The starting design is a 119-residue nanobody (VHH), modelled against a BFN domain-containing protein from Nitrospirota. Every structure and every effect on binding described here is a computer prediction, not a measurement.

Target sequence: MEEHAPQTTEPLIQLEVNRVVEDSTTDTRIVVLTRADGASDLFMVWVGASEGEAIRRALDTSTTPRPMSHDLIKSFGEHLGVKMERAVLTDVKSSTYYATVFLENKGVVRTIDSRPSDAFALALRCRAPIYVTQDVWTRRSGQNLDAWLSKLETKNIGAQEV

Starting nanobody: QVQLVESGGGLVQAGGSLRLSCTASGRTSDIFFAAWFRQAPGKEREFLATVFWFLDSTYYMDSVKGRFTISRDKGKNTVYLQMDSLKPEDTAVYYCTAALGPSLAGAYWGQGTQVTVSS

Predicted complex (target, then binder):
């Protein structure tokens, strides 16, 4: 486990996972996040189907007959006295989001690089807060919505059966 | 299944206002977004504004921004389009749509309501 030396001074925006939505045109899921401060802006992250289901189960507090991978990871941390302190979306490059999971053990905070999907799945199970940096928020909250809106602006609009 | 019924259309003078309503029934808890479209004679259907069902986040096309306001009443499962400063070029059939996902694939549509703006 490696500590990331520089702490960002960039403001963080706290997010909450609102829901996981199926994208009927692809085998993907959309994780919809909202601002914890009550602002009505949306943040959307596309993830794979299995990743989205792991998040949805945590969000709905659904149980499975056997522990899934994220349940096991949570249990492993608990048995070792490790607390998940927070998850932060720290960067986005070529549509790939980067997340950092902050872990605390005996007063020492350490970080792990993570996919957003795993960070969300663990944060929900551990009841840890989720954040995004102001930079990522600014670059992607508008871009995700612009891309989605352009699909709605198509000249040839018709209902498609799935 | 979701069913949508638009109302509130009619004839109005340029510069006037109208409020359109779209009431949803059926499995409305699964709606992801609702939107208003319009179609003028001889033109393609045009997107105007959208609201996310689970959060009152809204988006507008530039052509109507500042003049039109989309909103909804969660208790009545109703989406509104408040149209102010109407112009003759706003004359069209206005359609409400609701989708259960992030695209119009399989979206539900109302029958439309006529808005006519006279000079």
């Amino acid at each position: 486990m490696e500590e990331h030396a520089p702490q960002t001074t960039e403001p963080l925006i706290q997010l909450e996972v609102n829901r996981v939505v199926e994208d009927s045109t692809t085998d993907t899921r959309i994780v919809v996040l909202t601002r914890a401060d009550g602002a009505s802006d949306l943040f959307m992250v596309w993830v794979g189907a299995s990743e989205g289901e792991a998040i949805r189960r945590a969000l709905d507090t659904s149980t499975t007959p056997r522990p899934m991978s994220h349940d096991l990871i949570k249990s492993f941390g608990e048995h070792l006295g490790v607390k998940m302190e927070r998850a932060v979306l720290t960067d986005v490059k070529s549509s790939t989001y980067y997340a950092t999971v902050f872990l605390e053990n005996k007063g020492v905070v350490r970080t792990i690089d993570s996919r957003p999907s795993d960070a969300f799945a663990l944060a929900l199970r551990c009841r840890a807060p989720i954040y995004v940096t102001q930079d990522v928020w600014t670059r992607r909250s508008g871009q995700n919505l612009d891309a989605w809106l352009s699909k709605l602006e198509t000249k040839n609009i018709g209902a498609q059966e799935v | 299944q979701v069913q949508l019924v638009e109302s509130g259309g009619g004839l109005v003078q340029a510069g006037g206002s109208l409020r359109l309503s779209c009431t949803a029934s059926g499995r409305t808890s699964d709606i992801f977004f609702a939107a208003w479209f319009r179609q003028a004679p001889g033109k393609e259907r045009e997107f105007l504004a959208t609201v996310f069902w689970f959060l009152d986040s809204t988006y507008y096309m530039d052509s109507v921004k500042g003049r039109f306001t989309i909103s909804r009443d969660k208790g009545k499962n109703t989406v509104y389009l408040q149209m102010d400063s109407l112009k003759p070029e706003d004359t069209a059939v206005y359609y409400c749509t609701a989708a259960l996902g992030p695209s119009l694939a399989g979206a539900y549509w109302g029958q439309g309501t006529q808005v006519t703006v006279s000079s």

Numbering runs sequentially along each chain, without an antibody scheme. The nanobody spans a stranded and a helical surface of the target. On the strands, F32 of CDR1 rests on target V21 and V32, while F54 and L55 of CDR2 cover a patch around target L42. On the helical side, binder F33, F47, T50, Y59 and L104 gather around target L145, W148, L149 and L152. Binder F52 and P102 each reach both surfaces.

This design is the first baseline. A variant becomes the new baseline only if it is predicted to bind better.

## Round 1: S57F/L100I/S103K

Binder S57 hydrogen-bonds to the backbone of target S40 and lies against L42. In CDR3, L100 grazes target V21, and S103 brushes target S24, T25 and W148. With S57F/L100I/S103K, predicted binding weakens. The variant cannot be placed reliably, so its contacts are unknown. Phenylalanine lacks the hydroxyl that bonded to target S40, but any of the three replacements could be responsible.

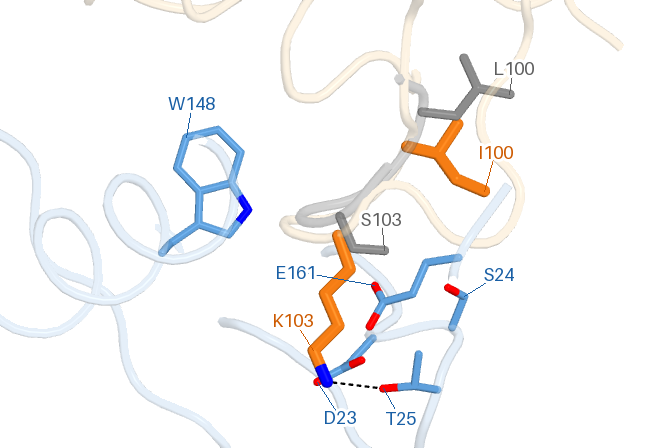
S103K and L100I, with old side chains in gray and new ones in orange, near target D23, S24, T25 and W148 in blue. Only one of the repeated predictions is pictured each time, with dashes for its possible hydrogen bonds; a bond that most other predictions lack is treated as absent in the text.

## Round 2: L104A

L104 in CDR3 leans on the target's helical L152. The computed result for L104A is weaker binding, with no dependable bound structure. Alanine is probably too short to preserve the nonpolar contact between the two leucines, and L104 stays.

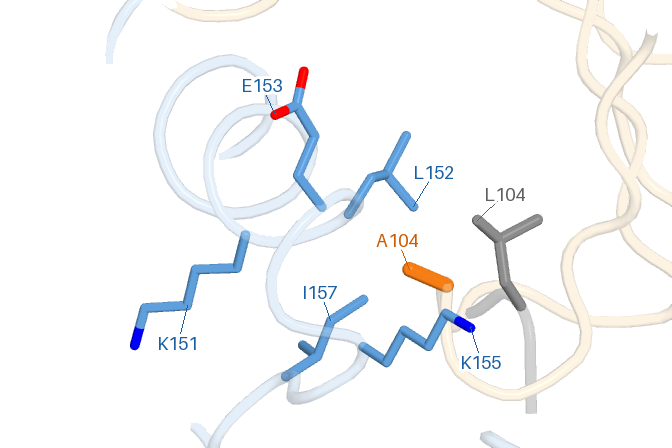
L104A beside target K151, L152 and E153.

## Round 3: L55N/P102L/A107G

Binder L55 covers target T34 and L42. Binder P102 sits against target D23 and I30, its backbone hydrogen-bonded to W148, while binder A107 has no lasting contact. Taken as a set, L55N/P102L/A107G appears to disfavor binding in the model. No trustworthy complex emerges. A polar amide may be a poor neighbor for target L42, though its effect cannot be separated from the CDR3 changes.

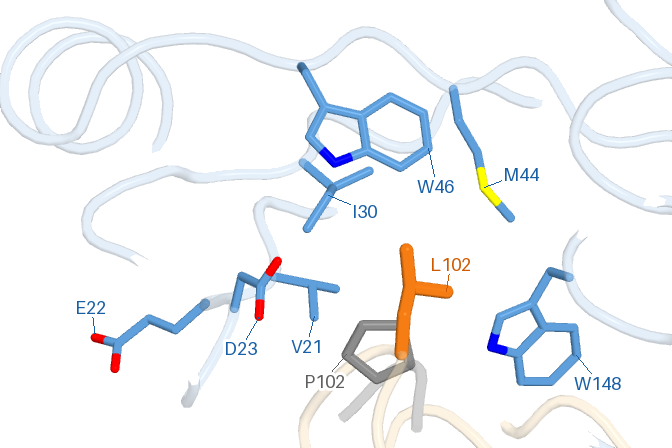
P102L among target V21, E22, D23, I30 and W148.

## Round 4: L100M

Binder L100 only skims target V21. Per the model, L100M probably does not alter affinity. Methionine finds no steady partner, and the contacts of binder F47 with target L152 and binder T50 with target W148 drop away. The side chain at position 100 seems to contribute little, and the baseline keeps its leucine.

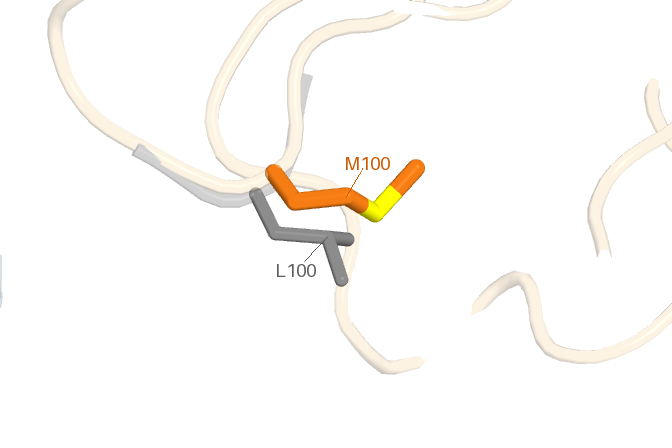
L100M, with no target residue close enough to be drawn.

## Round 5: F54Y/P102F/G106N

Binder F54 lies across target N18, R19, V32 and L42. Binder P102 meets target D23, I30 and W148, and binder G106 makes no regular contact. The modelled interface for F54Y/P102F/G106N is likely worse than that of the baseline. Its geometry is uncertain. As in round 3, a bulkier residue at 102 may crowd the target, but neither round tests that alone.

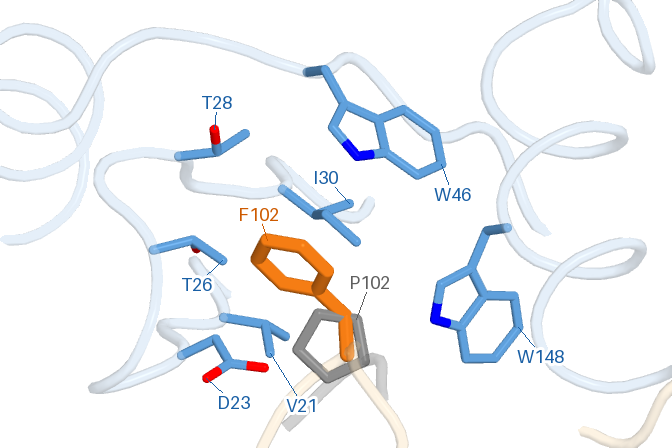
P102F with target V21, D23, I30, W46 and W148.

## Round 6: T50Y

T50 in CDR2 touches target W148. If T50Y is engineered into this binder, the target is expected to find it a looser partner. The model settles on no clear arrangement. A reasonable inference is that the space beside the target helix admits a small threonine but not a tyrosine ring.

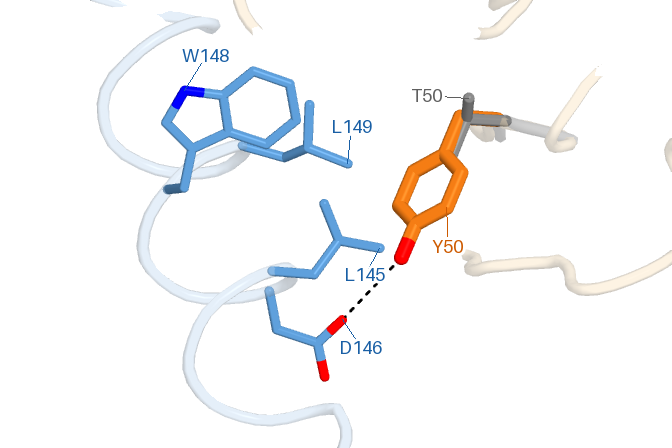
T50Y facing target L145, D146, W148 and L149.

## Round 7: L55I

Binder L55 rests on T34 and L42 of the target strands. With L55I, predicted binding improves. Isoleucine keeps both contacts and also reaches target S40 in the adjoining loop. It is as nonpolar as leucine but branches closer to the backbone, so the gain plausibly comes from a better match of shape. L55I enters the baseline.

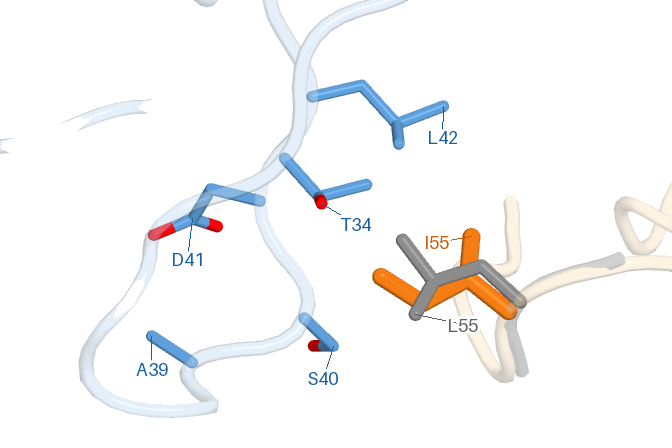
L55I against target T34, S40, D41 and L42.

## Round 8: P102G

In the new baseline, binder P102 contacts target D23, I30 and W148, with a backbone hydrogen bond to the last. The computed result for P102G is much tighter binding. Glycine retains that bond and adds another, backbone to backbone, with target E22. Elsewhere, binder F32 gains contact with target R19, and binder T50 with target L152.

Proline restricts the backbone and has no amide hydrogen to donate. Glycine frees the backbone, supplies that hydrogen and has no side chain, which probably lets the loop settle against the target strand. The baseline now carries L55I/P102G.

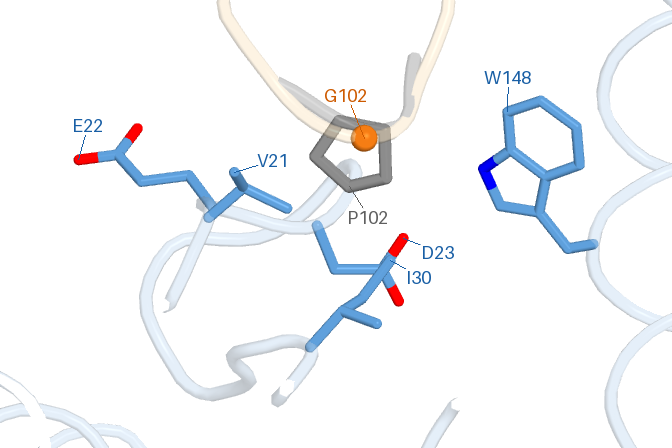
P102G alongside target V21, E22, D23, I30 and W148.

## Round 9: F32N

Binder F32 now covers target R19, V21 and V32. Taken on its own, F32N appears to disfavor predicted binding strongly. No credible placement is found. A small polar amide is presumably a poor substitute for a ring that shields two valines from water.

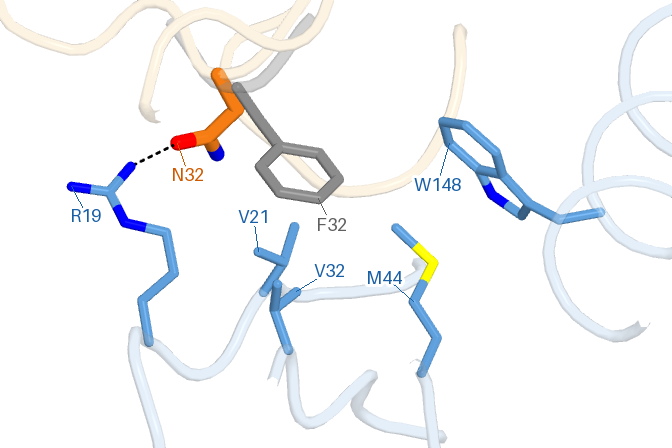
F32N near target R19, V21, V32 and W148.

## Round 10: F54E/D56N/S57G

Binder F54 spans target N18, R19, V32 and L42, while binder D56 and S57 both hydrogen-bond with target S40. Per the model, F54E/D56N/S57G probably lowers affinity by a wide margin. Glutamate only grazes target N18 and R19, leaving V32 and L42. Asparagine holds no steady contact, and glycine scarcely reaches target S40. The loss of nonpolar cover and of hydrogen bonds may both contribute.

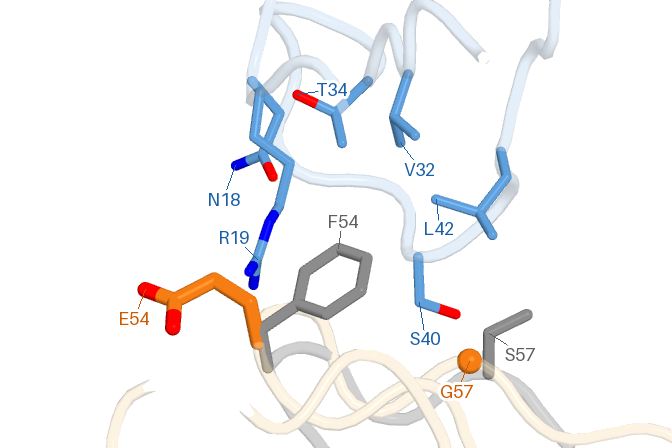
F54E and S57G with target N18, R19, V32, S40 and L42.

## Round 11: F32L

This replacement puts a nonpolar residue in place of binder F32, the ring over target R19, V21 and V32. The modelled interface for F32L is likely far worse than that of the baseline, and its structure is unresolved. Together with round 9, this suggests that hydrophobicity alone is insufficient, and that the ring's breadth and flatness matter.

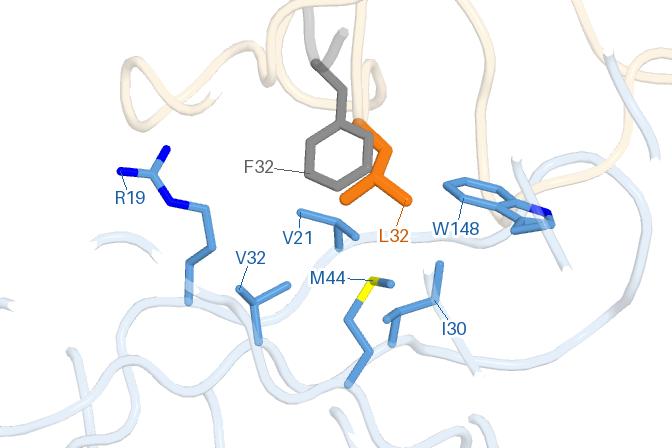
F32L near target R19, V21, I30 and V32.

## Round 12: F54I/G101A/G102Y

Binder F54 occupies the patch around target V32 and L42. Binder G101 lightly touches target V21 and E22, and binder G102 bonds to target E22 and W148. If F54I/G101A/G102Y is built in, the target is predicted to find the nanobody a much looser partner. The new contacts cannot be read with confidence. Tyrosine may block the loop's close approach, although the lost ring at 54 or the added methyl at 101 could also matter.

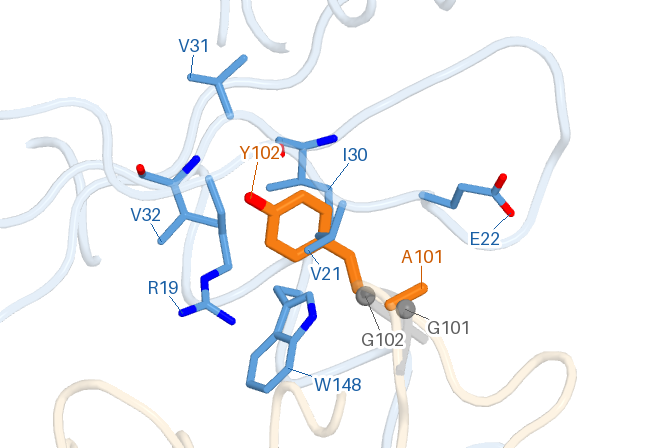
G102Y and G101A, laid onto the earlier design's pose, with target R19, V21, E22, I30 and W148.

## Round 13: G102N

Binder G102 engages target E22 and W148 through its backbone. With G102N, predicted binding weakens sharply. The bond to target E22 survives, but the one to W148 disappears, the nanobody shifts, and binder T50 leaves target L152. Asparagine also has a backbone amide hydrogen, so glycine's advantage probably depends on its small size or flexibility as well.

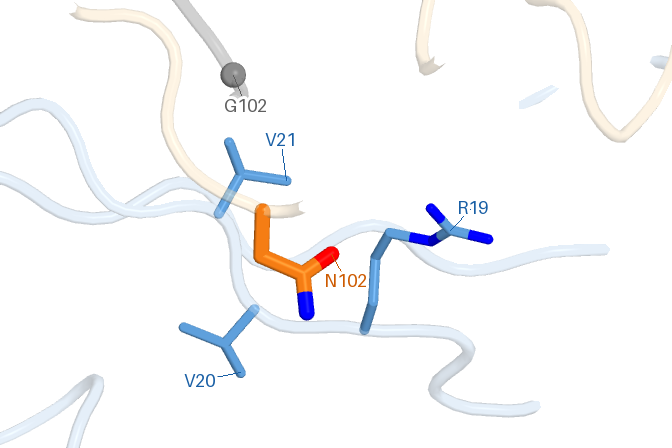
G102N, with the old binder laid onto the new pose, beside target R19, V20 and V21.

## Round 14: F54K

Binder F54, in contact with target N18, R19, V32 and L42, is here replaced alone. The computed result for F54K is much weaker binding. Lysine gives up the ring's packing and brings a positive charge close to target R19. Binder T50 also loses target L152, and binder I55 loses target S40. Repulsion probably adds to the cost, but the glutamate in round 10 also failed to cover this patch, which points to a need for nonpolar surface.

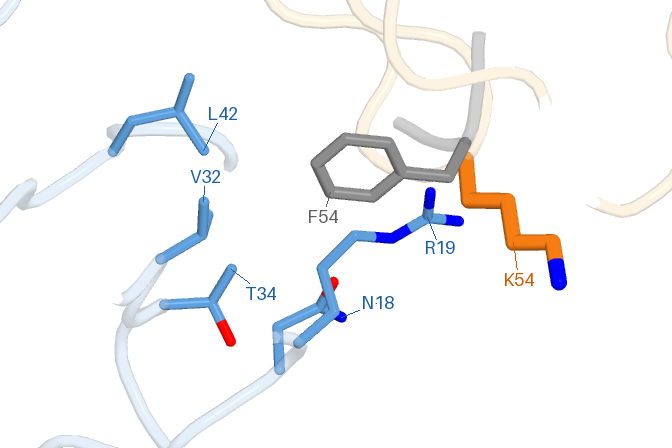
F54K opposite target N18, R19, V32, T34 and L42.

## Round 15: F33I

F33 in CDR1 nestles against target W148 and L152. Taken on its own, F33I appears in the model to disfavor binding heavily. No reliable complex is obtained. The shorter, branched isoleucine probably cannot bridge the tryptophan and leucine as an aromatic ring does.

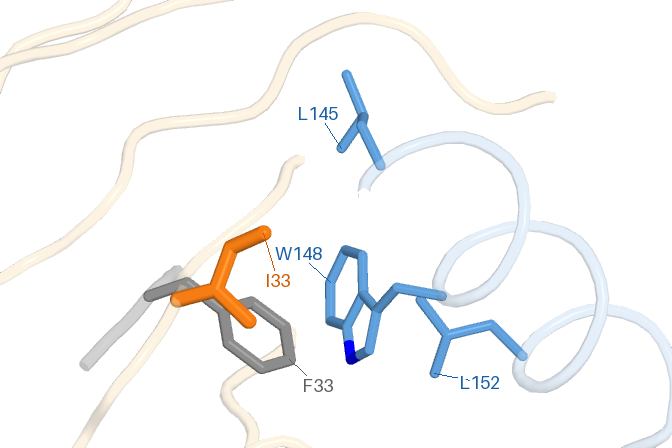
F33I beside target L145, W148 and L152.

## Round 16: T50Y

The replacement from round 6 returns on the L55I/P102G baseline, where binder T50 touches both W148 and L152 of the target. Per the model, T50Y probably lowers affinity greatly. The bound arrangement is again undefined. A loss in both backgrounds supports the inference that this position has little spare room.

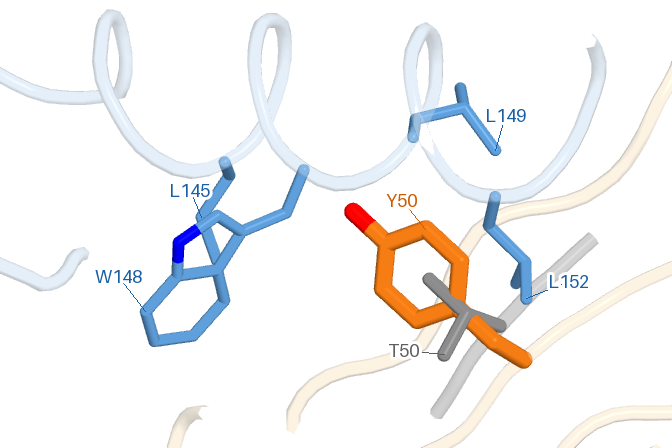
T50Y facing target L145, W148, L149 and L152.

## Round 17: S57R/L100K/G101S

Binder S57 hydrogen-bonds to the backbone of target S40. Binder L100 and G101 both brush target V21, and the glycine also grazes target E22. The modelled interface for S57R/L100K/G101S is likely better than that of the baseline. Arginine forms a salt bridge with target D41 and lies along L145, serine presses against target E22, and lysine remains at the fringe by target V21. The backbone of binder I31 gains a hydrogen bond to target R19, and binder I55 reaches target D41, while binder T50 loses target W148.

Arginine's long stem and charged tip seem well suited to a site offering both a leucine and an aspartate, but no variant isolates its share of the gain. All three replacements are kept.

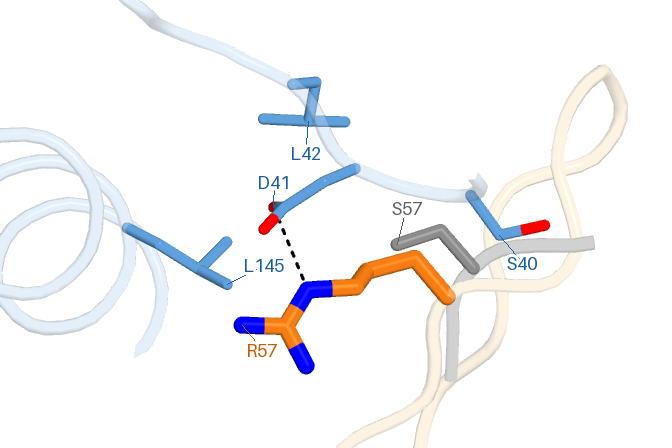
S57R with target S40, D41, L42 and L145.

## The resulting design

The best design is that of round 17, carrying L55I/S57R/L100K/G101S/P102G. It is predicted to bind far better than the starting nanobody, and its interface is modelled with confidence.

Final nanobody: QVQLVESGGGLVQAGGSLRLSCTASGRTSDIFFAAWFRQAPGKEREFLATVFWFIDRTYYMDSVKGRFTISRDKGKNTVYLQMDSLKPEDTAVYYCTAAKSGSLAGAYWGQGTQVTVSS

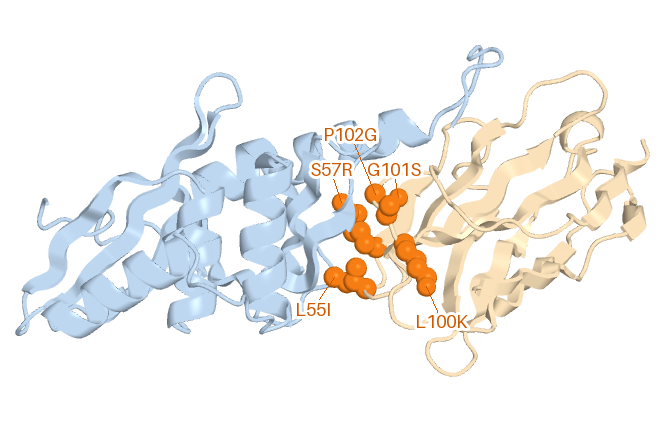
The whole final complex, with the target in pale blue, the binder in pale orange and the side chains that differ from the start as orange spheres.

The predictions favor an aromatic core, with binder F32 and F54 over the target strands and binder F33 against target W148 and L152. Binder F52 joins the two surfaces, though it is never varied. Around this core, they favor leucine at 104, a compact threonine at 50 and isoleucine at 55. Glycine is preferred at 102, where the backbone bonds to target E22 and W148. Arginine at 57, facing target D41, and serine at 101 are supported only as a group with lysine at 100.

The changes to avoid, on these predictions, are trading the core rings for aliphatic, polar or charged side chains, putting a positive charge at 54 beside target R19, trimming 104 to alanine, and adding bulk at 50 or 102.